Reshaping a minibinder for an HxlR family regulator

The starting design is a 90-residue minibinder that lays two helices against its target, a bacterial HxlR family transcriptional regulator.

Starting design: SNSEEDAEFLEAMKELLQALQQLESVLRRIMKALEARLKSSGGDDERGKRIRRRIRRLKAIIKDLEYMIDFIRREMEELMEEMEEEEEDN

Target: MACPTRELLDRVGSKWTVMIVLLLADLGERRFGELRRRMPGVSQKMLTQTLRQLQDDGLVSRRVEPSSPPAVHYELTRLGGTLVGPLRALKQWAEDNMTQVKAAGGSA

This is the structural model for those sequences.
């Protein structure tokens, strides 16, 4: 069985949901292409579907910059921001406890 | 069992439990916001159907979280009882 933290995060939503929320929390407002480049393995279809789901949930907002061509930006809403704390806590727990175990046995 | 290893395991489990409880609290807040949207908009259209699906999914996730929280609590209680018995025997 893989890390329980990863299994739990998959149940919160897709793994892409967790990555998008934490990326936007760390980096702020980002264009679609910037998000995709920071998410190895995500297809354009999957990123589009996940962002739409997050918009429908009220967790992400989409903004169109009037330019030529138009630029589309995504950022966390206030409600979306409330998810950042617990996700960071779970990520930190995994790093603290799995890195500690690996360091103790890692010389092998 | 080694009481120092047991104490470290117990502390790590307490931290995990706190993070899971925080996550559950936030997910319930998100669910309440979605329920409020559905109530104010009437909810018969395609957006309302998507919101209802999301609420169902959140309820399922929260149920899984509660199961995990309960499981961790029981494991912690059992370990604490074992540690107390070992102290009494010494």
């Amino acid at each position: 069985m893989a890390c329980p933290t990863r299994e739990l995060l998959d149940r919160v939503g897709s793994k892409w949901t967790v990555m998008i929320v934490l990326l936007l929390a760390d980096l702020g407002e980002r264009r679609f292409g910037e998000l995709r480049r920071r998410m190895p393995g995500v297809s354009q279809k999957m990123l589009t579907q996940t962002l739409r789901q997050l918009q429908d949930d009220g967790l992400v907002s989409r903004r169109v910059e009037p330019s030529s061509p138009p630029a589309v930006h995504y950022e966390l809403t206030r409600l979306g921001g409330t998810l950042v704390g617990p996700l960071r806590a779970l990520k930190q727990w995994a790093e603290d406890n799995m890195t500690q175990v690996k360091a103790a046995g890692g010389s092998a | 069992s080694n009481s120092e290893e047991d104490a470290e395991f117990l502390e790590a489990m307490k931290e995990l439990l706190q993070a899971l409880q925080q996550l559950e609290s936030v997910l319930r807040r998100i669910m309440k916001a979605l329920e409020a949207r559905l109530k104010s908009s009437g909810g018969d259209d395609e957006r309302g159907k998507r919101i209802r699906r999301r609420i169902r999914r959140l309820k399922a996730i929260i149920k899984d979280l509660e199961y995990m929280i309960d499981f961790i609590r029981r494991e912690m209680e059992e370990l604490m009882e074992e540690m107390e018995e070992e102290e009494e025997d010494n």

Helix 1 runs along a largely hydrophobic stretch of the target, from Trp93 past Leu90 and Leu83 to Leu79. Helix 2 covers target Leu8 and Val12 and forms salt bridges with target Arg11, Asp56 and Asp57.

Structures and effects are computed, not measured, each effect reflecting how a model rates the predicted interface. Every round swaps binder residues in the parent sequence, the best design so far.

1. What does p.Asp64Leu do, given that Asp64 in helix 2 forms a salt bridge with target Arg11? It is predicted to diminish binding and is dropped. The variant cannot be placed reliably, but leucine's inability to pair with arginine is a plausible cause.

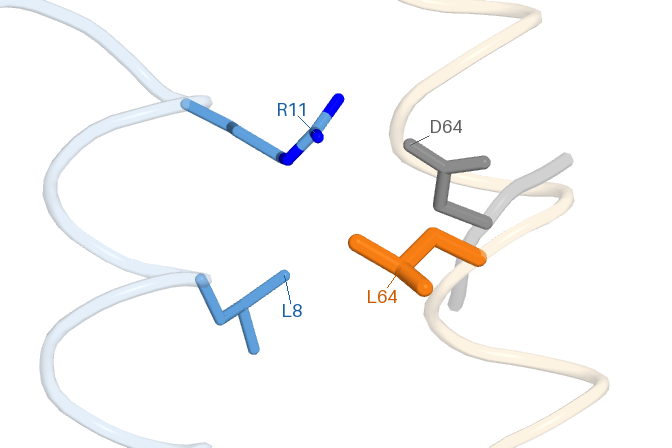
Binder swap p.Asp64Leu beside target Leu8 and Arg11, with the old side chain gray, the new one orange and target residues blue. These views use one predicted model apiece and draw its polar contacts as dashes; only those that persist from model to model count as bonds in the text.

2. In helix 1, Val26 rests on target Thr82 and Leu83, while Leu34 grazes target Asp56 and Asp57. How does p.Val26Gly + p.Leu34Ile fare? It scores far below the parent sequence, which stays. No trustworthy arrangement emerges. Glycine removes a packing side chain and loosens helices, making it the likelier culprit, though neither swap is isolated.

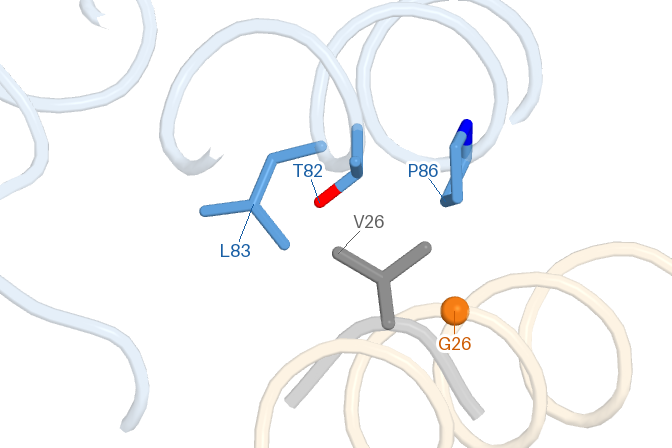
The site of p.Val26Gly, with target Thr82, Leu83 and Pro86.

3. Binder Arg29 and Ala33 only brush target Thr82 and Leu79, respectively. What follows from p.Arg29Ile + p.Ala33Glu? Predicted binding is about the same, and neither swap is kept. Glu33 leans on target Leu79, while Ile29 finds no lasting partner, suggesting a tolerant edge of the interface.

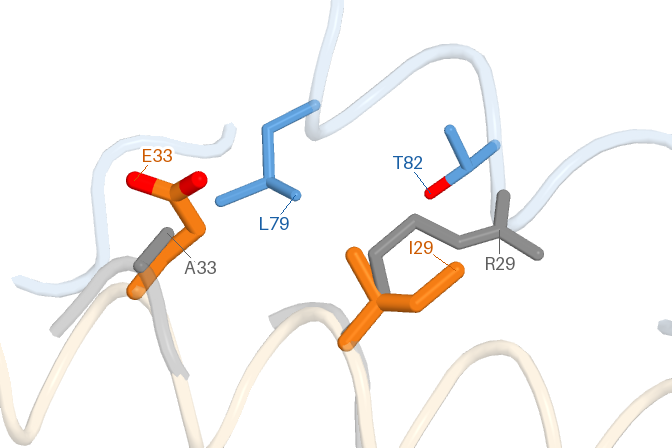
Swaps p.Arg29Ile + p.Ala33Glu near target Leu79 and Thr82.

4. Binder Leu23 lightly meets a hydrophobic patch including target Val12, Leu83 and Leu90, and binder Ile61 lies against target Arg11 and Val12. What is the effect of p.Leu23Lys + p.Ile61Lys? The predicted effect is strongly negative, and the pair is discarded. The binder's placement becomes uncertain, perhaps because burying charge against these nonpolar residues is costly.

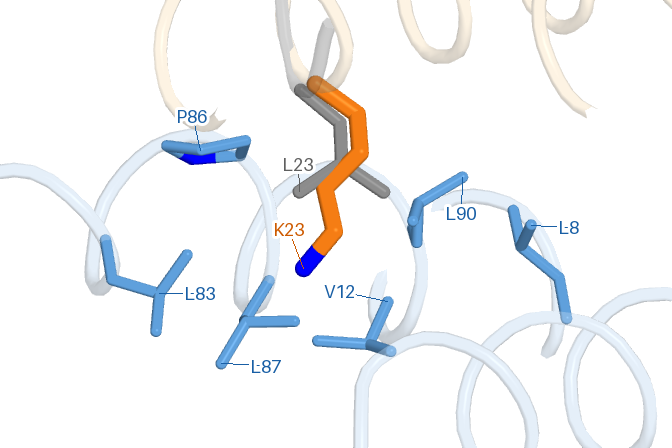
Swap p.Leu23Lys laid onto the earlier pose, among target Leu8, Val12, Leu83, Pro86, Leu87 and Leu90.

5. Leu27 in helix 1 just reaches target Leu83, and Leu34 skims target Asp56 and Asp57. How does p.Leu27Tyr + p.Leu34Ile compare? It is predicted to boost binding and becomes the parent sequence. Tyr27 lies against target Val12 and Leu83 and hydrogen-bonds to the Val12 backbone, while Ile34 settles on target Asp57. Binder Leu23 and Ile30 also gain packing. The ring probably fills space that leucine leaves open, though both swaps may contribute.

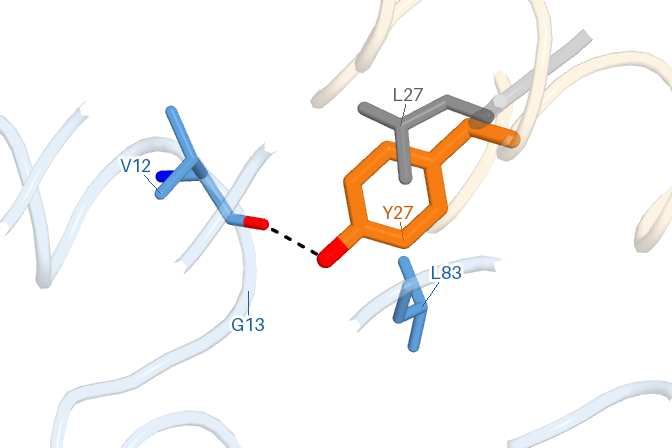
Swap p.Leu27Tyr with target Val12, Gly13 and Leu83.

6. What about p.Ser40Lys, at a helix 1 position with no regular target partner? It scores about level with the parent sequence and is left out. Lysine finds no partner either, so the position probably lies beyond the interface.

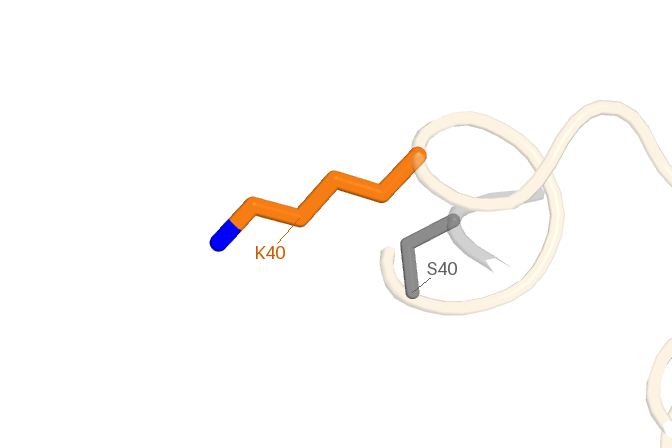
Swap p.Ser40Lys, with no target residue near enough to draw.

7. Binder Leu16 sits against target Trp93, while Arg47 in helix 2 has no stable contact. Where does p.Leu16Phe + p.Arg47Asp lead? The variant is a far poorer predicted binder and is rejected. Phe16 reaches target Leu8, Leu90 and Trp93, but binder Ile30 loses target Leu83. The larger ring may shift helix 1, or the charge reversal may be unfavorable; the contacts do not settle which.

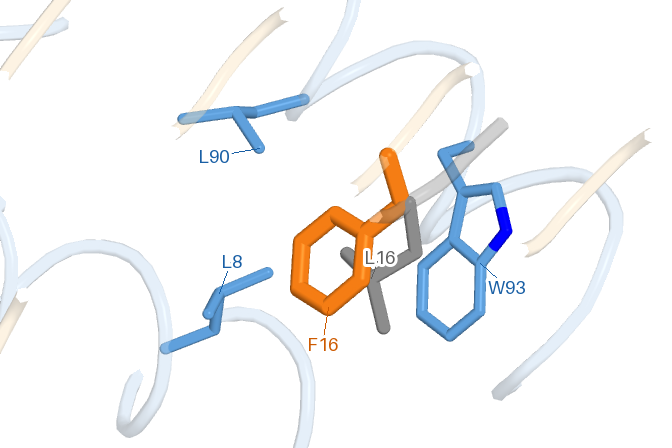
Swap p.Leu16Phe among target Leu8, Leu90 and Trp93.

8. Binder Glu15 grazes target Trp93, and Ala19 rests on target Ala89 and Leu90. What comes of p.Glu15Gln + p.Ala19Ile? The design is predicted to bind more tightly, and both swaps carry forward. Gln15 remains peripheral, whereas Ile19 keeps alanine's partners and adds target Trp93. Fuller hydrophobic packing is a likely reason, although removing the charge at position 15 could also help.

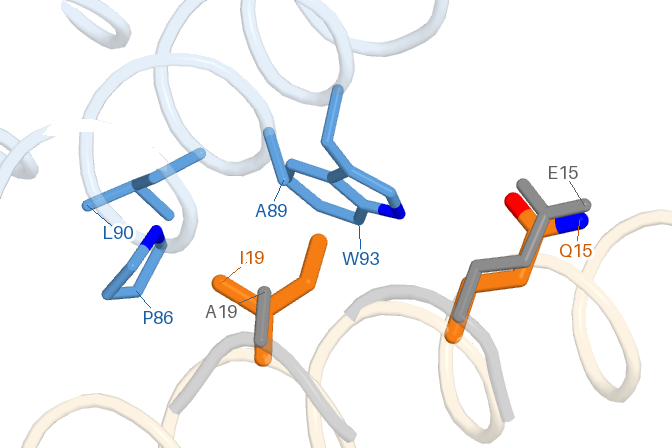
Swaps p.Glu15Gln + p.Ala19Ile beside target Pro86, Ala89, Leu90 and Trp93.

9. Binder Tyr27 touches target Leu83 and hydrogen-bonds to the backbone of target Val12. How does p.Tyr27His do? It scores below the parent sequence, so tyrosine stays. His27 loses the hydrogen bond and scarcely reaches Leu83, and binder Leu23, Ile30 and Ile34 lose packing too. A smaller, more polar ring seems to fill this site poorly.

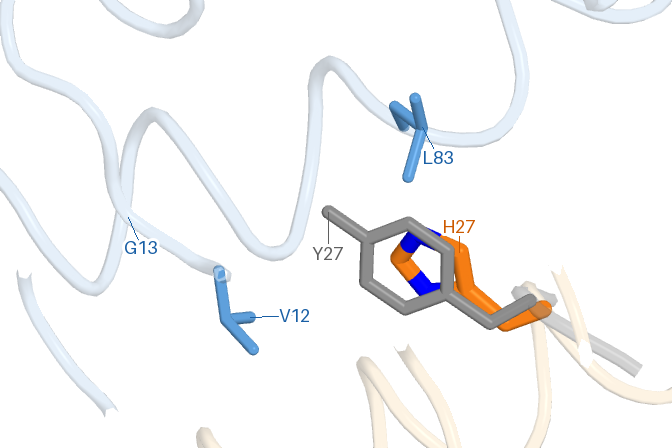
Swap p.Tyr27His near target Val12, Gly13 and Leu83.

10. With binder Val26 on target Thr82 and Leu83, and Arg29 brushing that same threonine, what does p.Val26Pro + p.Arg29Val bring? It is predicted to bind more weakly and is set aside. Pro26 retains only target Leu83, and Val29 skims target Leu79. Proline lacks a backbone hydrogen-bond donor and may distort helix 1.

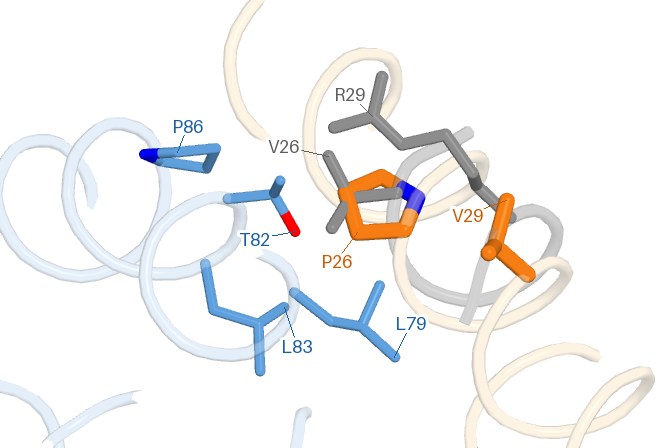
Swaps p.Val26Pro + p.Arg29Val with target Leu79, Thr82, Leu83 and Pro86.

11. Binder Tyr27 links target Leu83 and the Val12 backbone, while binder Arg47 has no steady partner. What happens with p.Tyr27Phe + p.Arg47Lys? The predicted effect is roughly neutral, and the parent sequence stands. Phe27 presses on target Val12 and Leu83 without a hydrogen bond, and Lys47 stays unengaged. Together with round 9, this suggests that a large hydrophobic ring matters more than the hydroxyl.

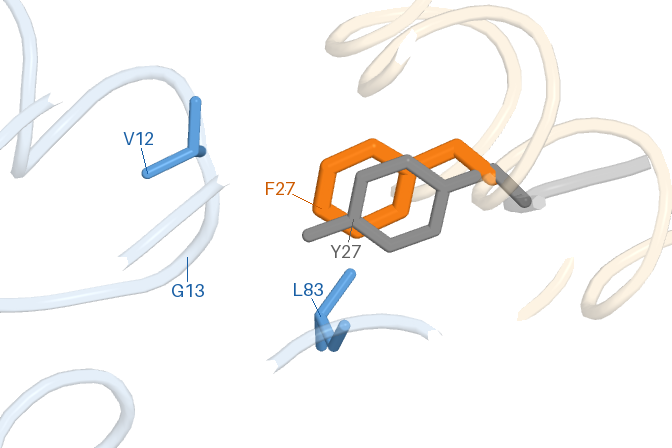
Swap p.Tyr27Phe beside target Val12, Gly13 and Leu83.

12. Binder Ile19 nestles against target Ala89, Leu90 and Trp93. How does the design respond to p.Ile19Tyr? The swap is predicted to diminish binding greatly and is dropped. Tyr19 touches the same residues, so the contacts do not explain the loss. The ring may simply be too bulky for a space that accepts alanine or isoleucine.

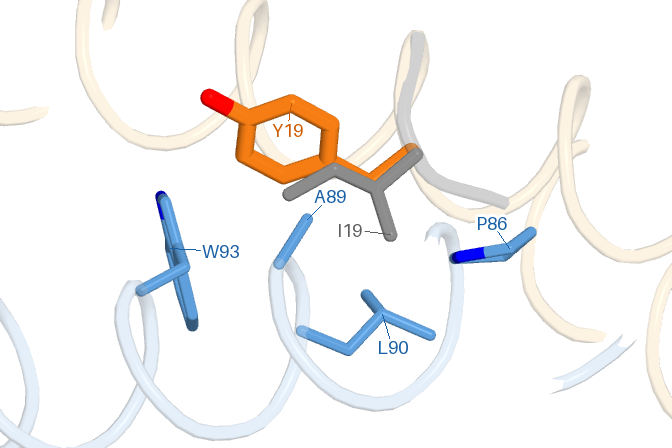
Swap p.Ile19Tyr among target Pro86, Ala89, Leu90 and Trp93.

13. Binder Val26 meets target Thr82 and Leu83, and binder Arg50 forms a salt bridge with target Asp56 close to the like-charged target Arg52. What results from p.Val26Tyr + p.Arg50His? It scores far below the parent sequence and is discarded. Tyr26 adds target Leu59 and Leu79, hydrogen-bonding to the latter's backbone, yet binder Ile19, Tyr27 and Ile30 all lose packing. His50 offers Asp56 a hydrogen bond in place of the salt bridge. Tyrosine may wedge the helix away, and the lost charge pair may add to the cost.

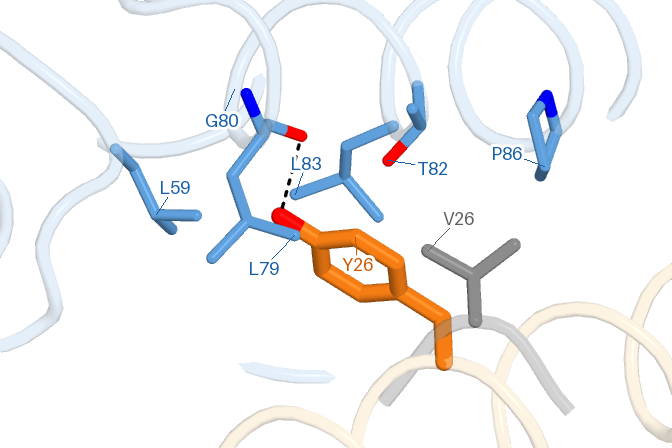
Swap p.Val26Tyr with target Leu59, Leu79, Gly80, Thr82, Leu83 and Pro86.

14. Binder Ala12 meets target Trp93 through packing and a backbone hydrogen bond, while binder Arg37 skims target Asp56, Asp57 and Gly58. How does p.Ala12Asn + p.Arg37Met turn out? The predicted effect is negative, so neither is kept. Asn12 retains the backbone bond and hydrogen-bonds to target Asn97, moving its packing there from Trp93. Met37 has no lasting contact. The new bond may not repay the loss of tryptophan packing or of a positive charge near the aspartates.

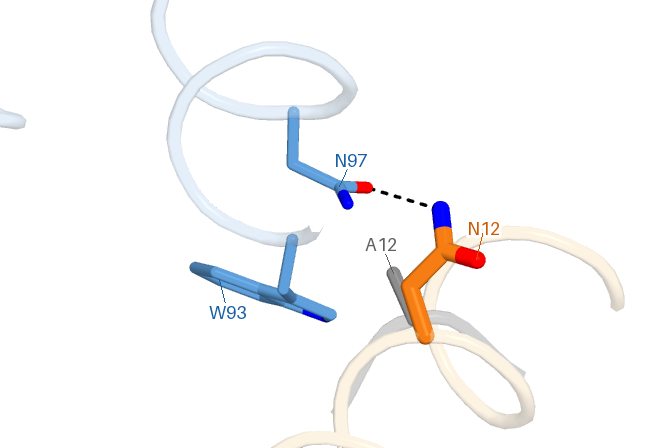
Swap p.Ala12Asn beside target Trp93 and Asn97.

15. Leu65 in helix 2 now rests on target Val12. What does p.Leu65Val change? Predicted binding hardly moves, and leucine stays. Val65 keeps that contact while binder Met68 picks up target Leu8, so a smaller hydrophobic residue appears sufficient.

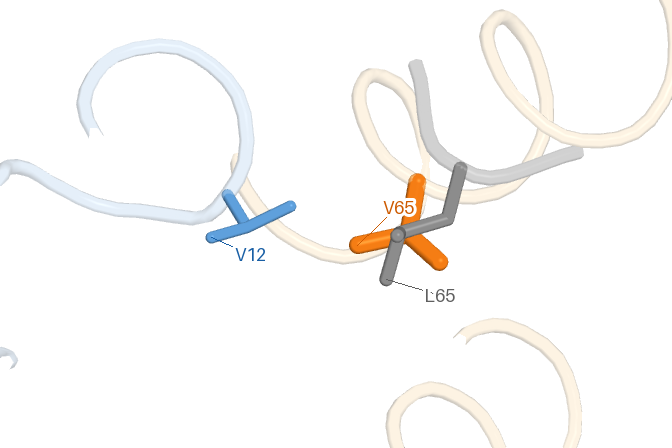
Swap p.Leu65Val next to target Val12.

16. Binder Leu16 leans on target Trp93, and binder Ile30 on target Leu59, Leu79 and Leu83. How does p.Leu16Ile + p.Ile30Val fare? It is predicted to bind much more weakly and is rejected. Val30 keeps only target Leu79. Ile16 holds Trp93 and adds target Leu8, but binder Met13 slips off the tryptophan. Shortening residue 30 probably leaves a hydrophobic gap, though either swap could be responsible.

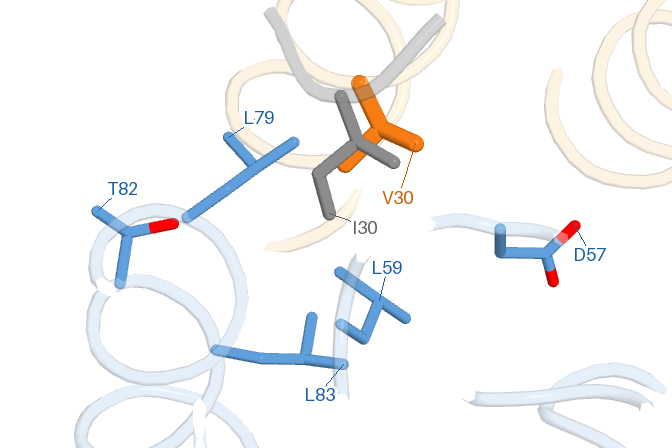
Swap p.Ile30Val among target Asp57, Leu59, Leu79, Thr82 and Leu83.

17. Leu58 in helix 2 makes only glancing contact with target Asp57. What follows from p.Leu58Trp? The variant is a better predicted binder, and the swap is kept. Trp58 lies against Asp57 and hydrogen-bonds to it, although binder Arg54 and Leu65 give up some packing. The indole likely suits this spot by combining a broad surface with an NH donor.

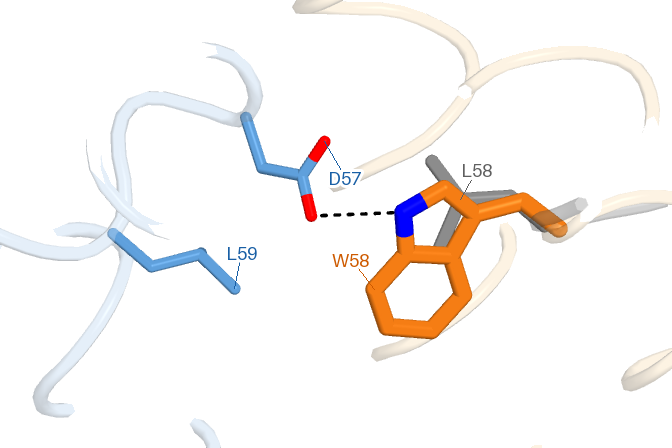
Swap p.Leu58Trp beside target Asp57 and Leu59.

The best design carries p.Glu15Gln + p.Ala19Ile + p.Leu27Tyr + p.Leu34Ile + p.Leu58Trp. It scores far above the start, with a confidently predicted interface.

Final design: SNSEEDAEFLEAMKQLLQILQQLESVYRRIMKAIEARLKSSGGDDERGKRIRRRIRRWKAIIKDLEYMIDFIRREMEELMEEMEEEEEDN

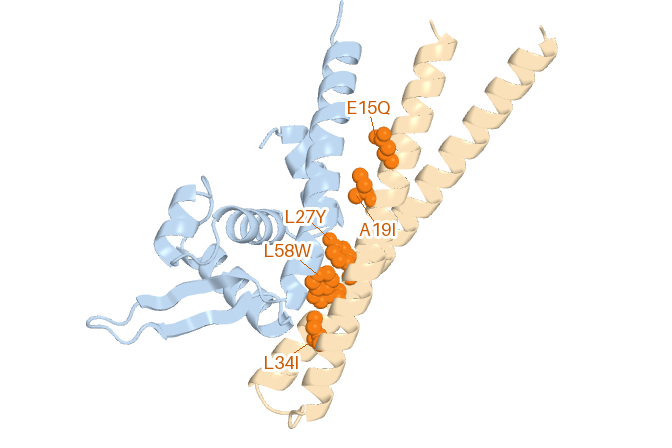
The whole final complex, with the target pale blue, the binder pale orange and side chains that differ from the start as orange spheres.

The predictions favor a closely fitted hydrophobic face on helix 1. Binder Ala12, Met13, Leu16 and a medium-sized Ile19 gather around target Trp93, while binder Leu23, a compact Val26 and Ile30 cover the target's surface from Leu87 to Leu79. Position 27 does best with a large aromatic ring, tyrosine or phenylalanine, spanning target Val12 and Leu83. At target Asp56 and Asp57, the favored design offers arginines at 37, 50 and 54, packing from Ile34 and a hydrogen-bonding Trp58. Binder Asp64 is preferred to leucine, although its salt bridge comes and goes.

The predictions argue against tyrosine at binder position 19 and histidine at 27. Less certainly, because these swaps come in pairs, they disfavor lysine at 23 and 61, glycine, proline or tyrosine at 26, reshaping Leu16, shortening Ile30, and replacing Ala12, Arg37 or Arg50. Binder positions 29, 33, 40 and 65 appear more forgiving.